# Shaping a nanobody against a Death on curing protein

The starting design is a nanobody (VHH) modelled against a largely helical face of the Death on curing protein from Haloarculaceae. Every structure and binding outcome here comes from computation, and nothing has been measured.

Target: MTNDPDLPTPDEIITIHDEIEDVYDLKYTGAAVAAPRLELRNILEEVEEYDGTFLRAAALLRNVLTAHLFEDANKRTSWTVTAFYLESRGAEPAVTDKDEVEKVLKRVRRYDVEELADWLAEGEIDRERLQ

Starting nanobody: QVKLQQSGGGLVQPGGSLRLSCAASESDFISLIMGWYRQAPGNQRELVATINIFGRARYADSVKGRFTISRDNAKNTVYLQMNNLEPGDTAVYYCNLTMIVKNFITRKYWGQGTQVTVSS

Folding the sequences together gives this model.
């Protein structure tokens, strides 16, 4: 029974999403799936299989985003949860360009976890795949 | 734009207590981490404590067991309870807020600073 205490729990991820709904006055709210807490628990178990802060951050980003757990704001929720995890680990994303962040998140399935980890840690990514 | 307003500093005798407050103005943001740093004359600014949105706190070794950080999310306010103060705690204390603003960017904001002086 070992887990990363800096990773958010399923309820914490849902809380972050609820905050995003309120801050951005989203038109569509709530979960897009029947059991979001169960799916988040499974996601977090998979994330813990990676070793290292940026690999876990990238897995968290990719898995929360691709699970499409919510009716809206899946990109913002996945990014915010990832930034929260990085800050809890004393780190931050190397990426400073908001347009690039959005482009990568829209195309997240084109990159594996290791490529996304390099992007978060050092800002390095194959930008030709953003076309 | 977020403004941070600090209060609660002052002069206290060794062994005494102070409580610092830092309130953020309302704005469209999600506050991830709030914290306290301090800077004594002639020294670099150092981390004192941080607390995330869920109440999980971290402390510098020099203040563990004496200082307690807390936050009130409804008021966008972070507090630092400082007990058993020592002359080495004398510094200007700064609150810090790290947030996600719209457009996926993290930003850090700093309070104006408040003097804490521990002197017999």
């Amino acid at each position: 029974m070992t887990n990363d205490p800096d990773l958010p729990t399923p309820d914490e991820i849902i809380t972050i999403h609820d905050e995003i709904e309120d801050v951005y006055d989203l038109k569509y709210t709530g979960a897009a799936v029947a059991a979001p807490r169960l799916e988040l628990r499974n996601i977090l178990e998979e994330v813990e299989e990676y070793d290292g802060t940026f690999l876990r951050a990238a897995a968290l980003l990719r898995n929360v985003l691709t699970a499409h757990l919510f009716e809206d704001a899946n990109k913002r929720t996945s990014w915010t949860v990832t930034a929260f995890y990085l800050e809890s680990r004393g780190a931050e994303p190397a990426v400073t360009d908001k347009d690039e962040v959005e482009k990568v998140l829209k195309r997240v399935r084109r990159y594996d976890v290791e490529e996304l980890a390099d992007w978060l840690a050092e800002g390095e990514i194959d930008r030709e795949r953003l076309q | 734009q977020v403004k941070l307003q600090q209060s609660g500093g002052g002069l206290v005798q060794p062994g005494g207590s102070l409580r610092l407050s830092c309130a953020a103005s309302e704005s469209d943001f999600i506050s991830l981490i709030m914290g306290w740093y301090r800077q004594a004359p002639g020294n670099q600014r150092e981390l004192v404590a941080t607390i995330n949105i869920f109440g999980r706190a971290r402390y510098a070794d020099s203040v563990k067991g004496r200082f307690t950080i807390s936050r009130d999310n409804a008021k966008n306010t972070v507090y630092l309870q400082m007990n058993n103060l020592e002359p080495g705690d004398t510094a200007v204390y700064y609150c810090n807020l790290t947030m996600i603003v719209k457009n996926f960017i993290t930003r850090k904001y700093w309070g104006q600073g408040t003097q804490v002086t521990v002197s017999s």

Numbering runs sequentially along each chain, without an antibody scheme. In CDR1, L32 and I33 rest on target F84 and E87. In CDR2, F54 covers target E12, T15 and I16, while R56 forms a salt bridge with that same E12. CDR3 places F104 among target R76, W79, V101, E102 and L105, with a backbone hydrogen bond to W79.

Each mutant is compared with the parent sequence, meaning the best design so far.

## CDR3 and the surface around target W79

Carrying N103E, the binder is predicted to attach about as firmly as before. The old asparagine and new glutamate both lie against target K98. A negative charge could suit that lysine, but no salt bridge forms, and the mutation is not kept.

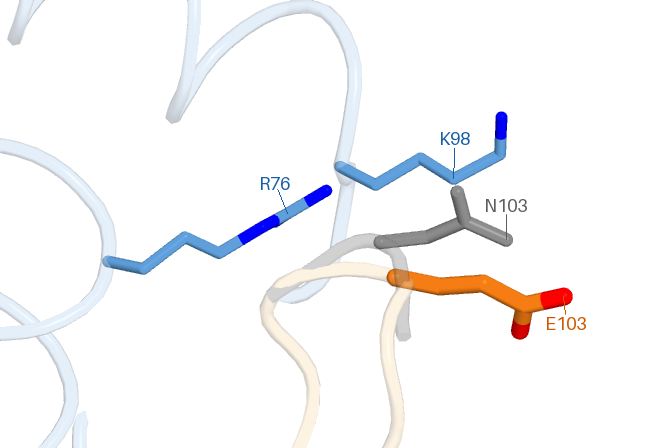
N103E near target R76 and K98, with the old side chain gray, the new one orange and target residues blue. Throughout, dashed lines are the polar contacts of just the one model drawn; some don't hold up in repeat predictions, and the text doesn't count them.

Together, F54W, K102N and F104M compromise predicted affinity. They enlarge the ring on target I16, shorten the side chain touching target Y24, and replace the ring beside target W79 with a flexible chain. The mutant has no reliable placement, so contacts cannot show which change is responsible. The parent sequence stays.

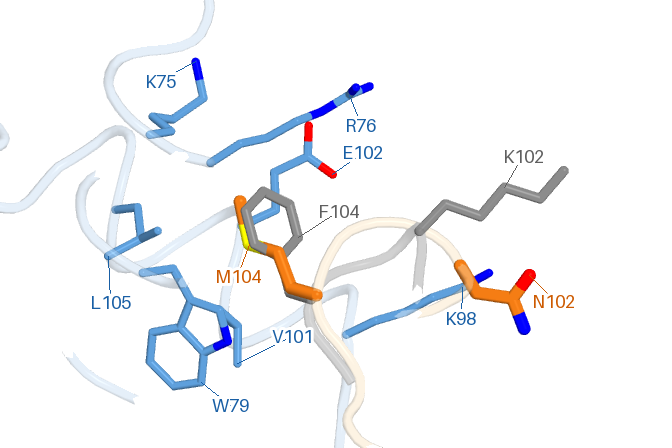
F104M and K102N, with target residues including W79, K98 and V101.

The predicted outcome for L32W, R56K and F104L is a loss, and they are discarded. Tryptophan adds bulk beside target F84, lysine offers fewer hydrogen bonds where arginine reached the backbone of target P5 and L7, and leucine removes the ring at binder position 104. Any of these could matter, but the binding geometry is again uncertain.

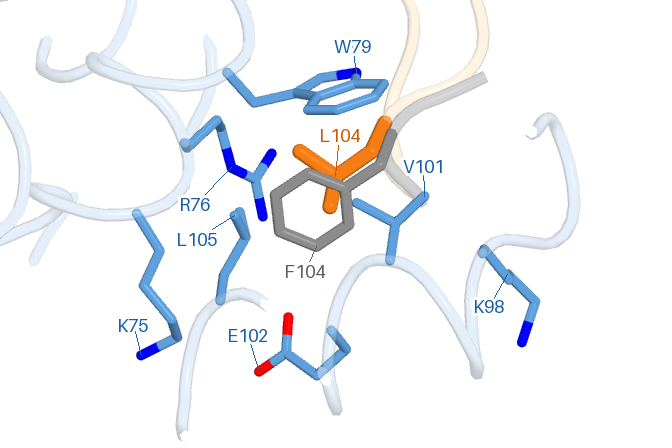
F104L, with target residues including R76, W79 and L105.

For I33H with F104Y, the computed effect on binding is favorable. Histidine keeps the contact with target E87 and adds target F84. Tyrosine preserves the contacts of phenylalanine and adds a hydrogen bond to target E102, a natural partner for a hydroxyl. Elsewhere, binder T98 gains a hydrogen bond to target E87, while binder R56 loses one to target P5. Neither mutation can be credited alone, and both enter the parent sequence.

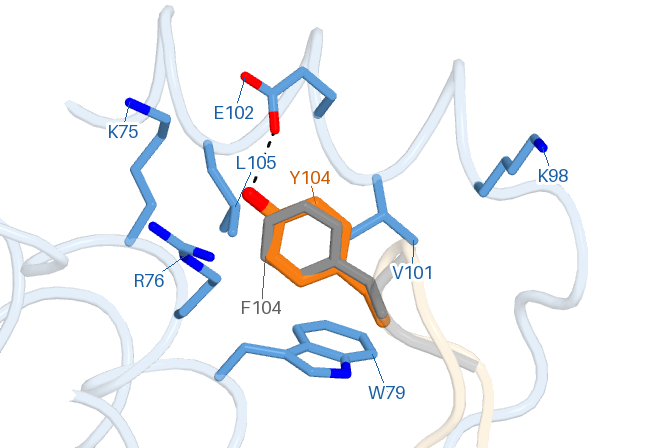
F104Y among target residues including W79, V101 and E102.

## CDR1 against target F84 and E87

The predicted affinity of the L32Y mutant comes out behind that of the new parent sequence. Leucine sits against target A83 and F84, whereas tyrosine only grazes F84. The binder shifts, and its I53 and F54 also lose contact with target F84, although its R56 gains backbone hydrogen bonds to the target. The larger ring probably fits this hydrophobic spot poorly, and leucine stays.

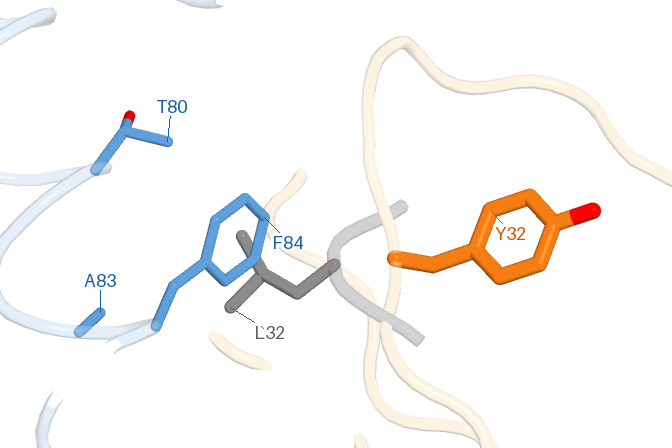
L32Y beside target T80, A83 and F84.

The binder is altered by H33W, and its modelled grip stays much as it was. Tryptophan retains target F84 and E87 and reaches target S88. However, binder T98 lets go of target E87, and binder I53 of target F84. These changes may cancel, and histidine is retained.

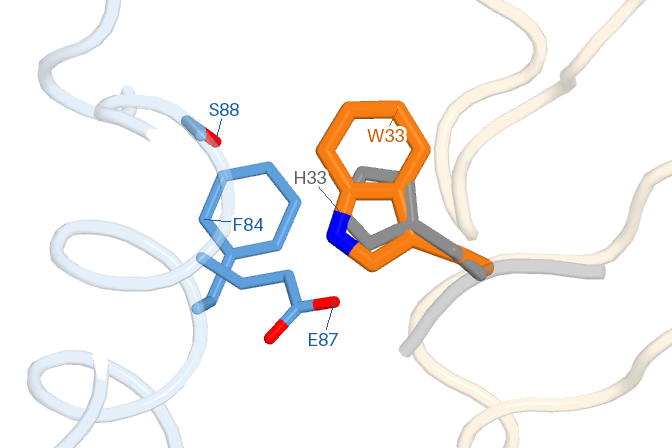
H33W beside target F84, E87 and S88.

With H33R and N103E, the binder is expected to hold on with about equal firmness. Arginine gives up target F84 and forms a salt bridge with target E87, while binder K108 loses its own bridge to that residue. One ion pair may simply replace another. Binder E103 touches target K98, where asparagine has no lasting contact in this parent sequence. Neither mutation is carried forward.

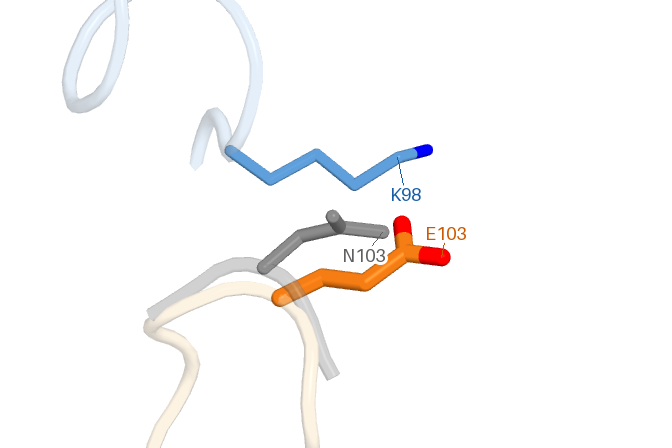
N103E beside target K98.

The L32I mutation leaves predicted affinity essentially unchanged. Isoleucine keeps target A83 and trades target F84 for E87. Set beside the tyrosine result, this suggests that the site accepts aliphatic side chains of about leucine's size. The parent sequence keeps leucine.

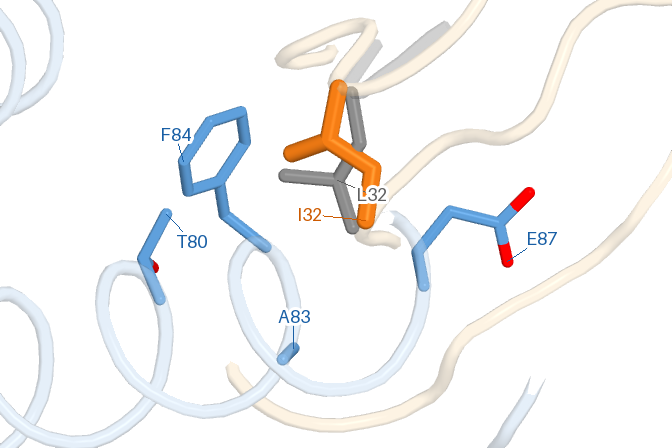
L32I with target T80, A83, F84 and E87.

## The loops across the target helices

For Y104G, the predicted outcome is a large loss, and the mutation is rejected. Glycine removes the ring that lies against target R76, W79, V101, E102 and L105, and the binder can no longer be placed with confidence. This single change suggests that the ring anchors the interface, though added loop flexibility may also contribute.

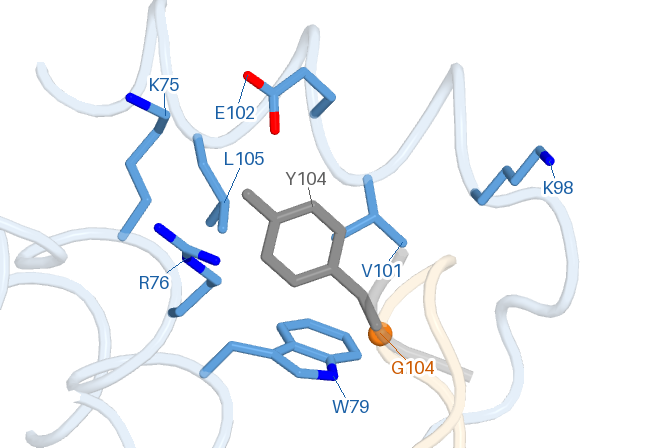
Y104G laid onto the earlier design's pose, with target residues including W79, V101 and L105.

Evaluated together, F29Y, F54V and N103E have a strongly favorable effect on predicted binding. Either ring at binder position 29 only brushes target V23. The smaller V54 gives up target T15 but keeps target E12, I16 and F84, and its neighbor I53 gains target E19. Binder E103 now lies against target Y24 and forms a salt bridge with target R76, despite the like charge of target E102 nearby.

N103E brought no gain earlier, so any benefit from it probably depends on the surrounding sequence. The credit belongs to the group, and all three join the parent sequence.

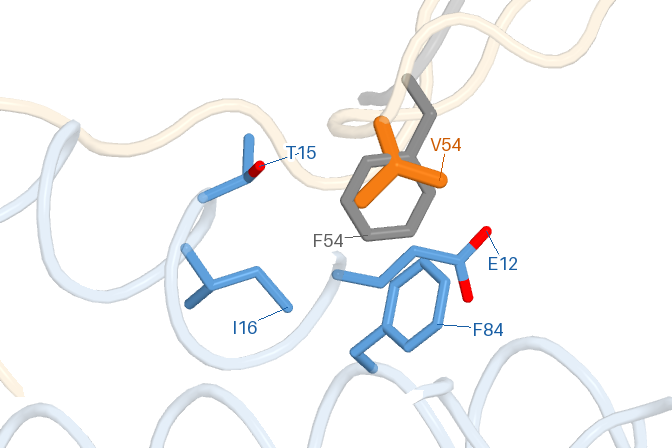
F54V with target E12, T15, I16 and F84.

Set against this parent sequence, H33R comes out ahead in predicted affinity and is kept. Histidine only touches target E87, while arginine adds a salt bridge. That pairing plausibly explains the gain, which comes even as binder Y104 loses its hydrogen bond to target E102. Unlike in the earlier H33R mutant, no other salt bridge is lost in exchange, which may be why the outcomes differ.

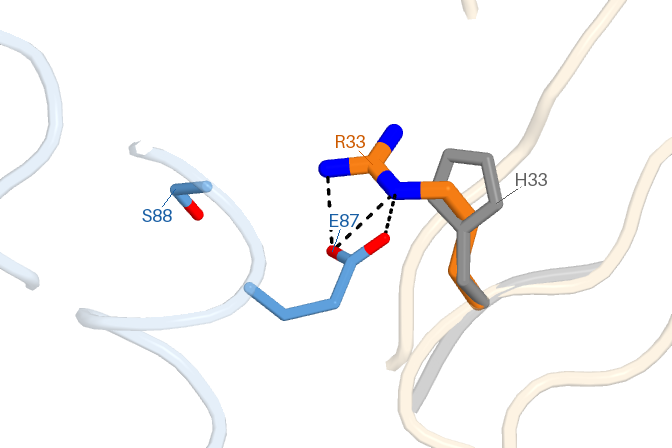
H33R beside target E87 and S88.

The binder next takes N52Y, V54Y and Y104D, and its modelled grip is greatly loosened. Y52 adds a hydrogen bond to target E87, and Y54 exchanges target F84 for T15. D104 leaves the surface around target W79 for a salt bridge with target K98 and a backbone hydrogen bond to target Y24. The binder shifts, breaking contacts that its I30, L32 and I53 made with target I20, A83 and I16. The new polar contacts apparently cannot replace the lost hydrophobic packing, and the set is dropped.

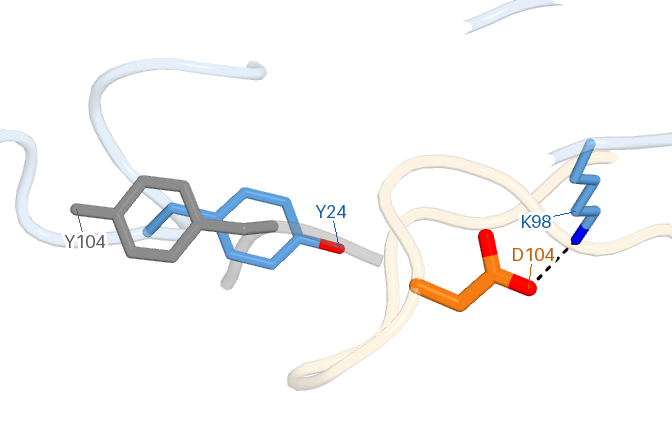
Y104D near target Y24 and K98, with the old binder laid onto the new pose.

Carrying R33I, I53M and Y104F, the binder is predicted to attach about as firmly as the parent sequence, which stays. Isoleucine loses the salt bridge to target E87, while methionine adds contact with target T80, perhaps compensating. Phenylalanine makes the same contacts as tyrosine, suggesting that the ring matters more than its hydroxyl.

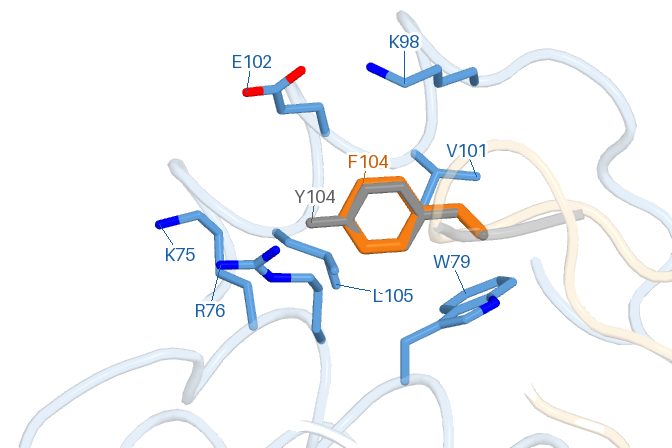
Y104F among target residues including R76, W79 and L105.

## CDR2 near target I16 and CDR3 near target K98

The I53L mutation boosts predicted affinity and is carried forward. Leucine keeps target I16 and F84 and drops the contact with target E19. Its branching may suit the two hydrophobic partners better, but the contacts alone do not explain the gain.

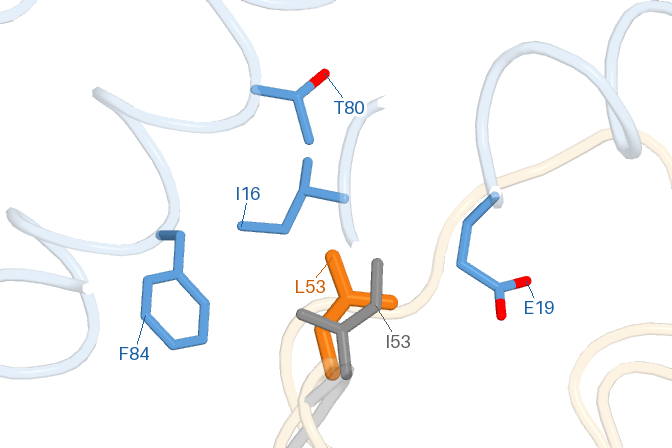
I53L with target I16, E19, T80 and F84.

The predicted outcome for binder K102E is a wash, so lysine stays. Both side chains make only glancing contact with target K98, which probably leaves the reversed charge little to act on. Nearby, binder Y104 regains its hydrogen bond to target E102 but loses target R76, and binder E103 loses a salt bridge to target K98.

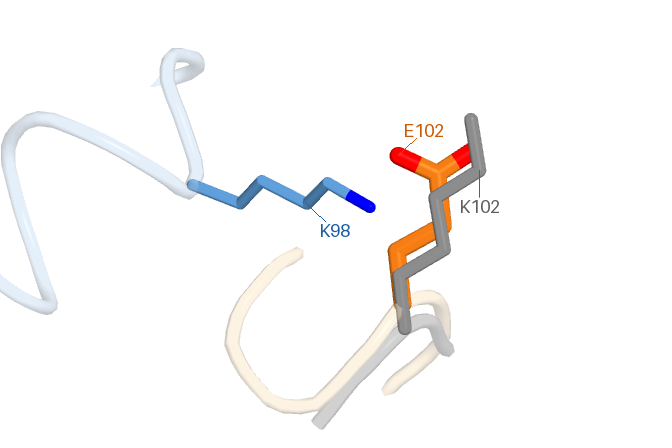
Binder K102E near target K98.

## The whole interface

The best design carries F29Y, I33R, I53L, F54V, N103E and F104Y relative to the start. It is predicted to bind far better than the starting nanobody, and its interface is modelled with confidence.

Final nanobody: QVKLQQSGGGLVQPGGSLRLSCAASESDYISLRMGWYRQAPGNQRELVATINLVGRARYADSVKGRFTISRDNAKNTVYLQMNNLEPGDTAVYYCNLTMIVKEYITRKYWGQGTQVTVSS

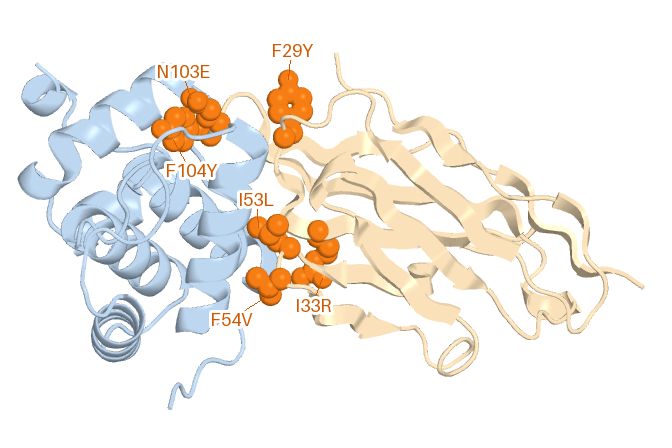
The final complex, with the target pale blue, the binder pale orange and side chains that differ from the start as orange spheres.

The predictions favor an aromatic anchor, tyrosine or phenylalanine, at binder position 104, against target R76, W79, V101 and L105. Over target I16, A83 and F84, they favor aliphatic side chains: leucine or isoleucine at binder position 32, leucine at 53 and valine at 54, though valine was tested only in combination.

Around this packing, the favored design pairs charges: binder R33 with target E87, binder R56 with target E12, and binder E103 with target R76 and K98. The value of an added charge appears to depend on the rest of the interface.

The predictions argue against removing the ring at binder position 104 or placing a bulky aromatic at 32. Tryptophan and tyrosine at 54 also deserve caution, although each appeared only in mutants that lost the ring at 104 as well.